Substitutions in a helical minibinder against a methyltransferase domain

The starting design is a 63-residue minibinder that lays two helices across a largely hydrophobic surface of its target, a methyltransferase domain from Actinomycetota. All structures and outcomes described here are model predictions, and none comes from an experiment.

Target sequence: MQDATTKIAHRLLGPLTGRRILDLGCAGGKASVEFARGGATVLAVDSSAEAVEATRALAERGDVRFEVHHADLAELAFLRADSIDAAYSDGAFAEVPNLARVFRQVHRVLRPGSPLVMLMPHPFSALTTLSSDSTPSFDDVVRPTILSFTEVFTELVRAGFRIDTLLEPELPATDGRDLGCVVLRARKEGV

Starting design: MTEKEKLVLEVLKNFQDLRKILQEVLDKESDDPMSNILRTLLKIIENTIKEIKKILKKVKEKN

The predicted pose of the binder on its target:
Amino acid sequence: MQDATTKIAHRLLGPLTGRRILDLGCAGGKASVEFARGGATVLAVDSSAEAVEATRALAERGDVRFEVHHADLAELAFLRADSIDAAYSDGAFAEVPNLARVFRQVHRVLRPGSPLVMLMPHPFSALTTLSSDSTPSFDDVVRPTILSFTEVFTELVRAGFRIDTLLEPELPATDGRDLGCVVLRARKEGV
Amino acid sequence: MTEKEKLVLEVLKNFQDLRKILQEVLDKESDDPMSNILRTLLKIIENTIKEIKKILKKVKEKN
Repeated sequence: MQDATTKIAHRLLGPLTGRRILDLGCAGGKASVEFARGGATVLAVDSSAEAVEATRALAERGDVRFEVHHADLAELAFLRADSIDAAYSDGAFAEVPNLARVFRQVHRVLRPGSPLVMLMPHPFSALTTLSSDSTPSFDDVVRPTILSFTEVFTELVRAGFRIDTLLEPELPATDGRDLGCVVLRARKEGV
Repeated sequence: MTEKEKLVLEVLKNFQDLRKILQEVLDKESDDPMSNILRTLLKIIENTIKEIKKILKKVKEKN
């Protein structure tokens, strides 16, 4: 059973039936299989060969078929401009080397007015690190949380997206358990 | 002051600086549709600051 945060993110994508859905950083394929069962034409992408293999295996076990691409998220040339009805990412952007290019490529392939829905780690993730017995570097704490957040917002806007939703579906735990996610939706400007 | 205490203080300062910048932006854009996004982000940062302060207090008490 999905948690409440995942269900909210999936609803923000809009209807699935008959739509082309891009799953960026598909990991083990859970979201892709769910979208396909909901009637979407799924295009799953991950830079990890292991994730691609796991996604294909899960699709086979689930008796669904969809495209699975082993590719860098910044390299979406195999997709035509204005061809994707919605894009989804569960945590794929945290340490991508060229986030600006990734968002330009996603913007290019999305139809005008179409959404990108992202789950991002809540800033409370720093609390787990600060509460531990170790003393990590400043960058190890701050970069995955604060800097990733500001970079995502900045680069989405620079790529031509309009951010229209930011949600905190679950309150993070102070001890790091149930850190939760922040859900963001951005749209390519419509006609 | 311990290395852990120095780290927690530095992280706290960074979140406080971010909060200040976001508040200044929000003060200038009271009726912008983006204001609701900024208010949500500011709330998240303020809650994070509160929790870091609790951690700092615990770190100081163990010294």

The binder's first helix follows a stretch of target rich in loops. Its Lys4 hydrogen bonds to the backbone of target Leu130, Ser132 and Ser134, while its Leu7, Glu10, Val11 and Asn14 gather around target Phe138. The second helix runs from binder Ile37, which lies against target Phe153 and the strand from Ile163 to Leu166, past target Pro123 and Phe124, to binder Ile55 beside target Leu127 and Leu130. Each variant is built on the current lead and compared with it, beginning with this design.

V25W, in the first helix, ranks higher than the starting design. Binder Val25 has no steady contact with the target, whereas the tryptophan reaches Phe153 and Val157 on a target helix. Elsewhere, binder Phe15 picks up target Ala126, and binder Ile45 meets target Pro123. The likely explanation is that the large indole ring covers a hydrophobic patch that valine is too short to reach. This variant becomes the current lead.

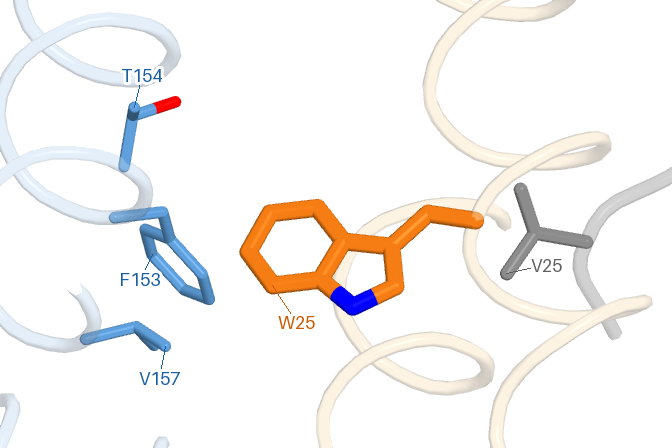
V25W is shown with target Phe153, Thr154 and Val157, with the old side chain in gray, the new one in orange and the target residues in blue. The close-ups each come from a single predicted structure, whose polar contacts are dashed; the discussion ignores those that don't recur across predictions.

N14E, also in the first helix, leaves the ranking about where it was. The glutamate keeps the asparagine's contact with target Phe138 and adds target Val142, which binder Val11 now touches too, but binder Ile45 loses target Pro123. The new charge finds no partner, and the small shifts may simply cancel. Asn14 stays.

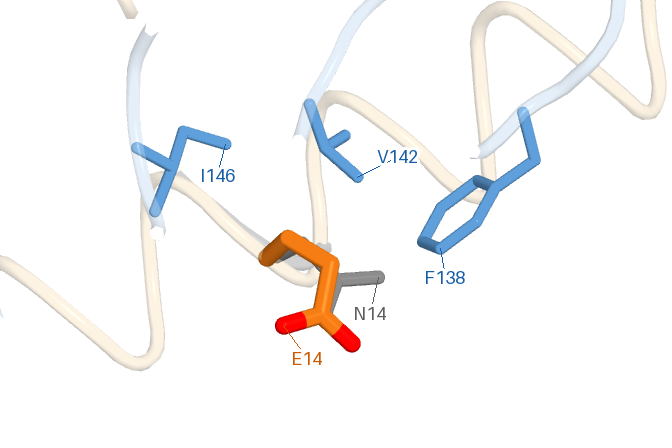
N14E is shown with target Phe138, Val142 and Ile146.

In the second helix, T40R ranks about level with the current lead. Both side chains lie against target Leu166, and the arginine also hydrogen bonds to the backbone of that strand residue. Such a bond may only just repay the cost of ordering a long, flexible side chain and taking it out of water. The lead keeps Thr40.

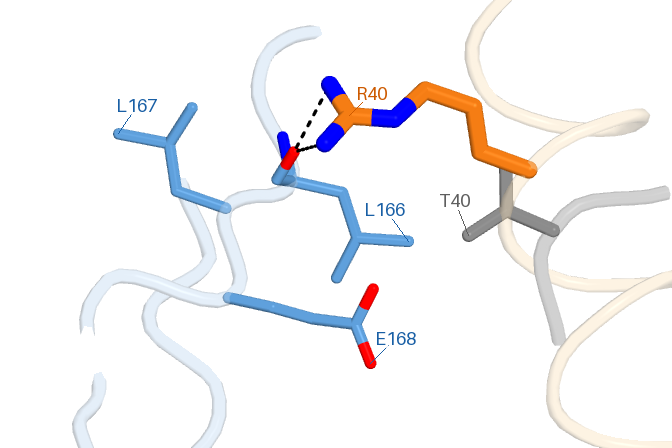
T40R is shown beside target Leu166, Leu167 and Glu168.

I52M makes no appreciable difference to the ranking. Late in the second helix, the isoleucine touches target Leu130, and the longer methionine spans both Leu130 and Leu127. Binder Thr48 also gains target Leu127, and binder Val11 gains target Val142. Either hydrophobic side chain seems adequate against these leucines, and the substitution is not carried forward.

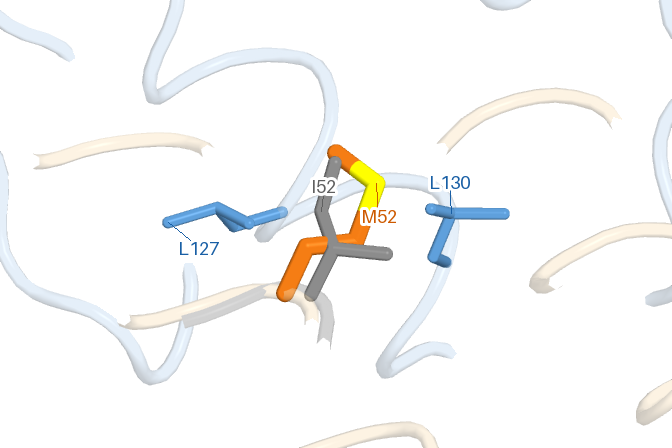
I52M is shown with target Leu127 and Leu130.

Next door, E51N ranks lower. In the current lead, the binder's glutamate lies along target Phe124 and Leu127, but the shorter asparagine reaches only Leu127. Binder Val11 trades target Val141 for Val142, and binder Ile52 gains target Leu127, while binder Asn14 and Phe15 lose target Phe138 and Ala126, respectively. Glutamate's extra methylene probably helps cover the phenylalanine, since even a charged residue can pack through its carbon chain. Glu51 is retained.

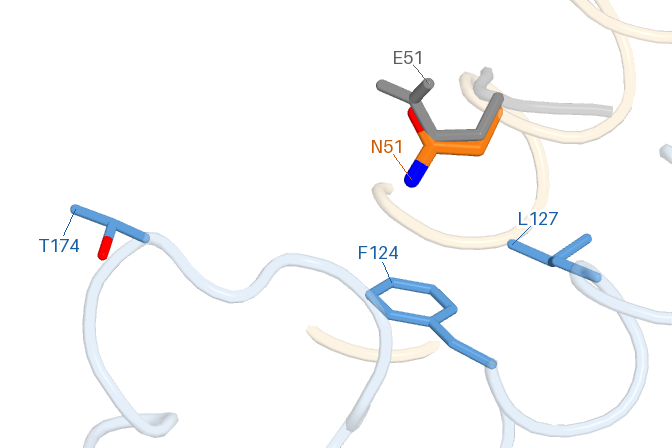
E51N is shown with target Phe124, Leu127 and Thr174.

With E10G, the ranking is essentially unchanged. This first-helix glutamate rests against target Phe138, which glycine only grazes. Glycine also tends to destabilize helices, so the lack of a penalty suggests that the position contributes little, perhaps because binder Leu7 and Val11 already cover the same ring. The lead keeps Glu10.

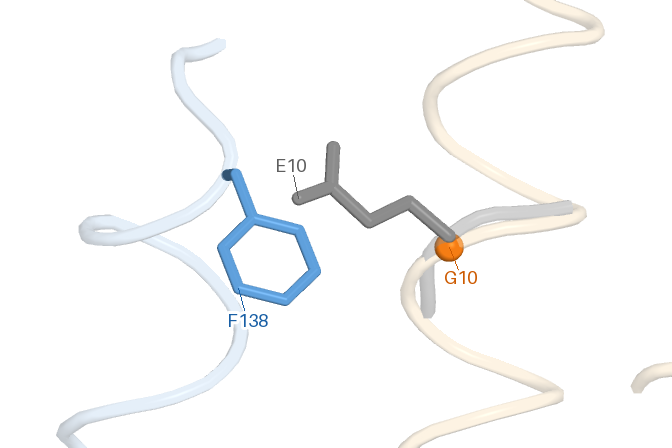
E10G is shown next to target Phe138.

I44Y ranks far lower than the current lead. Binder Ile44 sits in the middle of the second helix, against target Pro123 and Glu168. With tyrosine there, the binder cannot be placed on the target with confidence, so there are no new contacts to interpret. A plausible reading is that the long, rigid ring does not fit where the two proteins approach closely. Ile44 stays.

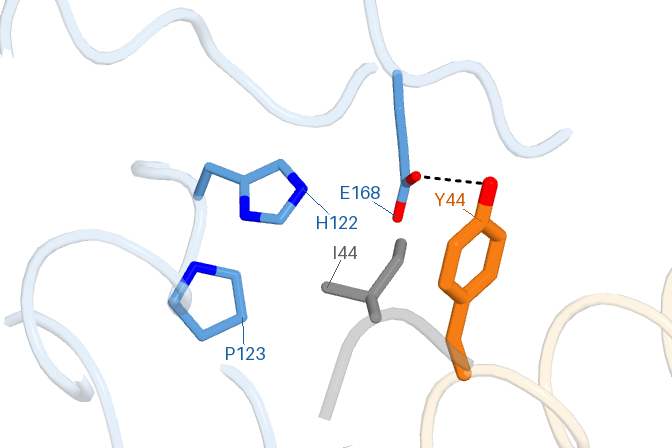
I44Y is shown with target His122, Pro123 and Glu168.

One turn earlier on that helix, L41A ranks higher. In the current lead, the leucine touches target Phe149, Phe153 and Leu166. Alanine gives up Leu166 but keeps both phenylalanines, and binder Leu38 now reaches target Phe153 as well. The leucine may have been slightly too bulky, with a methyl group letting the helix settle more comfortably against the aromatic rings. The current lead now carries V25W/L41A.

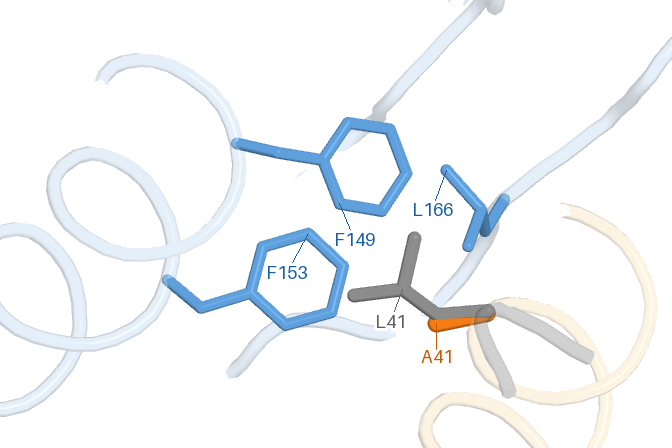
L41A is shown with target Phe149, Phe153 and Leu166.

L38I, near the start of the second helix, comes out lower in the ranking. The leucine's contact with target Phe153 disappears, and the isoleucine makes no lasting contact in its place. The two residues are the same size, but isoleucine branches closer to the backbone, which probably keeps its bulk from reaching the ring. Leu38 is kept.

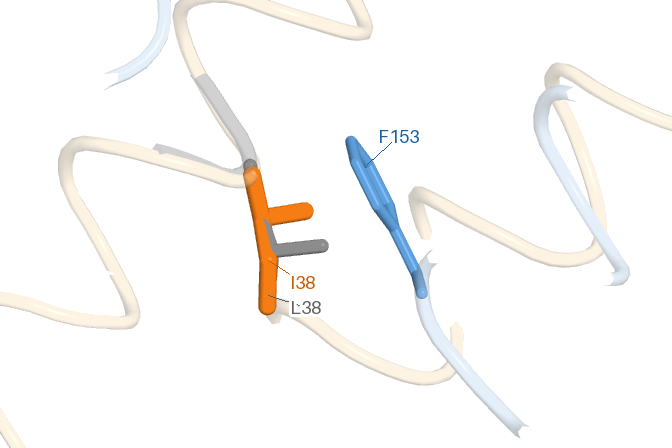
L38I is shown beside target Phe153.

The T48I variant also ranks lower. Binder Thr48, in the second helix, meets target Pro123 and Phe124, and isoleucine keeps both while adding Leu127. A salt bridge also appears between binder Asp31 and target Arg162. However, binder Leu38 loses target Phe153, and binder Ile44 loses target Pro123. The larger side chain may shift the helix, gaining local contact at the expense of packing farther along. The lead keeps Thr48.

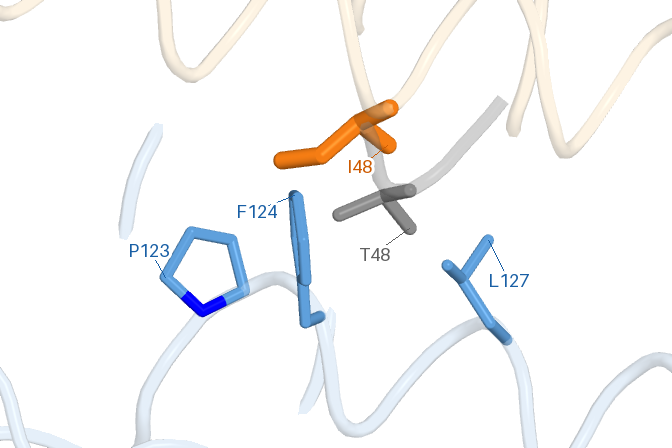
T48I is shown with target Pro123, Phe124 and Leu127.

Back in the first helix, L18Q ranks far higher. The leucine lies against target Ile146 and Thr150. Glutamine keeps Thr150, touches Ser148 and hydrogen bonds to the backbone of target Leu147 and Phe149, where a loop runs into a helix. Its amide can both donate and accept hydrogen bonds, so the gain probably comes from satisfying backbone groups that leucine cannot pair with. Nearby, binder Leu7 gains target Val142 and binder Val11 gains target Ile146, though binder Asn14 loses target Phe138 and binder Glu10 comes close to the like charge of target Asp139. The current lead becomes V25W/L41A/L18Q.

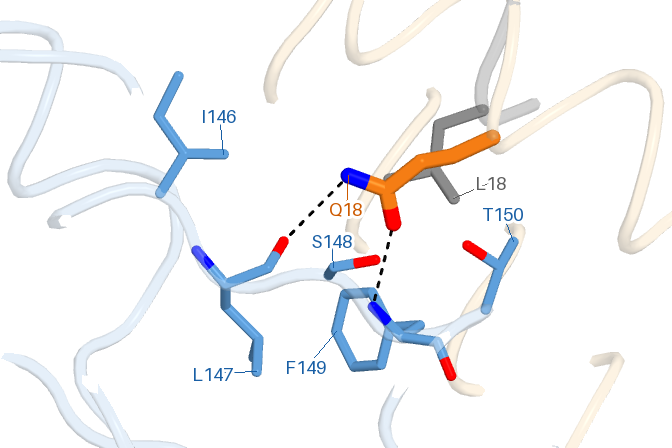
L18Q is shown with target Ile146, Leu147, Ser148, Phe149 and Thr150.

K43H ranks about the same as this new lead. The lysine, on the second helix, has no consistent contact with the target, and histidine merely brushes target Glu168. The position appears too peripheral for this exchange to matter, and Lys43 remains.

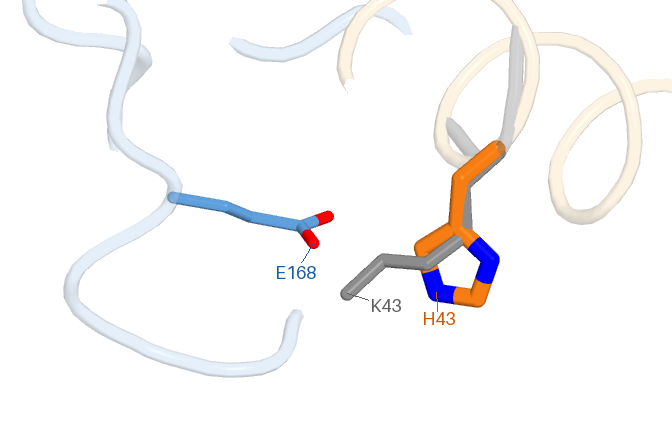
K43H is shown near target Glu168.

The ranking also holds steady with I37V. At the start of the second helix, valine touches the same target residues as isoleucine, namely Phe153 and the strand from Ile163 to Leu166, and binder Pro33 gains target Asp164. The smaller branched side chain seems sufficient to cover this site. The lead keeps Ile37.

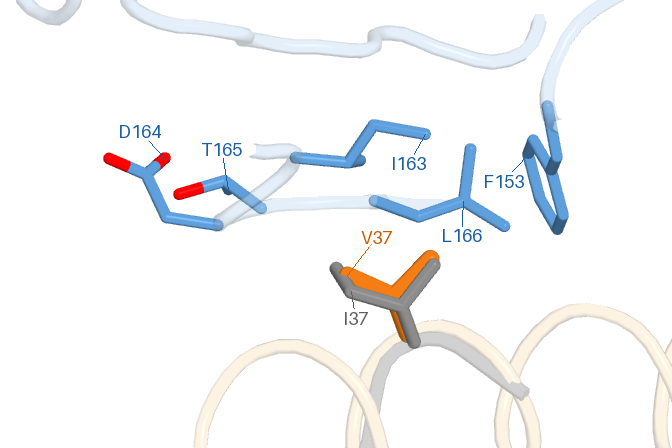
I37V is shown with target Phe153, Ile163, Asp164, Thr165 and Leu166.

F15L neither raises nor lowers the ranking noticeably. From the first helix, the phenylalanine reaches target Pro123 and Ile146, while leucine makes only glancing contact with Ile146. Binder Asn47 also loses target Phe124. These losses do not explain the level result, unless the contacts involved contribute little. Phe15 is retained.

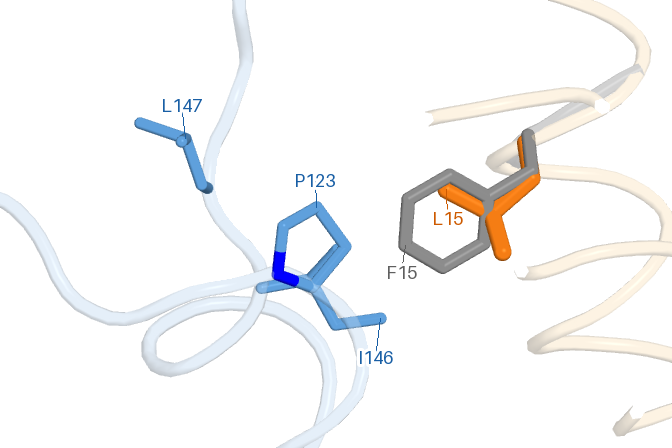
F15L is shown with target Pro123, Ile146 and Leu147.

A41I ranks lower than the current lead. The binder's alanine touches target Phe149 and Phe153, whereas isoleucine touches Phe149 and Leu166. Binder Ile37 loses target Phe153, and binder Gln18 loses both its hydrogen bond to target Leu147 and its packing against Thr150. New hydrogen bonds, from the Gln18 backbone to target Thr150 and from binder Trp25 to target Thr154, evidently do not compensate, nor does a contact between binder Met34 and target Arg162. Both leucine and isoleucine rank below alanine here, which suggests that bulk at this position disturbs how the binder sits. Ala41 stays.

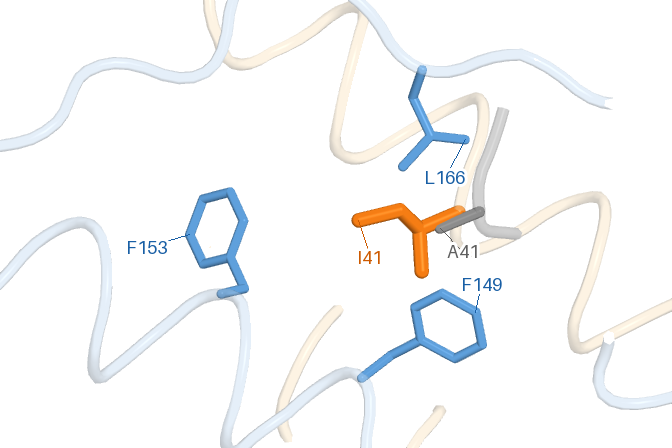
A41I is shown with target Phe149, Phe153 and Leu166.

F15M ranks on a par with the current lead. Methionine keeps the phenylalanine's contact with target Pro123 but lets go of Ile146. Taken with the leucine variant, this suggests that binder position 15 accepts various hydrophobic side chains and does not need an aromatic ring. The substitution is not carried forward.

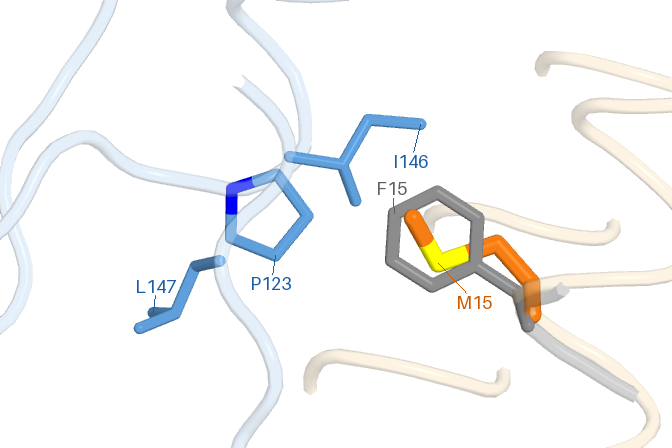
F15M is shown with target Pro123, Ile146 and Leu147.

The best design of the series is therefore L18Q/V25W/L41A. It ranks far higher than the starting design, and its interface is predicted with confidence.

Final design: MTEKEKLVLEVLKNFQDQRKILQEWLDKESDDPMSNILRTALKIIENTIKEIKKILKKVKEKN

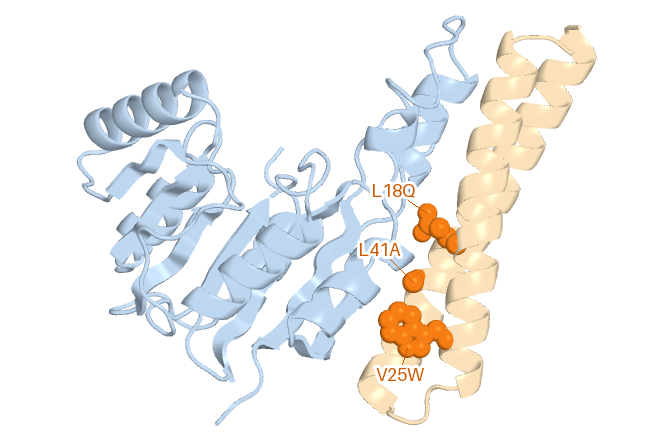
The whole final complex is shown with the target in pale blue, the binder in pale orange and the side chains of L18Q/V25W/L41A as orange spheres.

Against this target, the predictions favor a binder that covers the hydrophobic helix face formed by target Phe149, Phe153 and Val157 and offers a polar partner to the backbone leading into it. On the binder, that means glutamine at position 18 to hydrogen bond with target Leu147 and Phe149, a large aromatic such as tryptophan at 25, leucine at 38 to reach target Phe153, and a side chain as small as alanine at 41. Farther along, they favor binder Ile44, Thr48 and Glu51 against the target helix bearing Pro123, Phe124 and Leu127. Binder Lys4, Leu7 and Val11 hold the target region from Leu130 to Phe138 in the model, although no variant tests them.

The predictions are indifferent to the substitutions tried at binder positions 10, 14, 15, 37, 40, 43 and 52, even where these add contacts. They disfavor extra bulk along the closely seated second helix, above all tyrosine at 44, but also leucine or isoleucine at 41 and isoleucine at 48. They likewise disfavor side chains that fall short of the target's phenylalanines at positions 38 and 51, as isoleucine and asparagine do, respectively.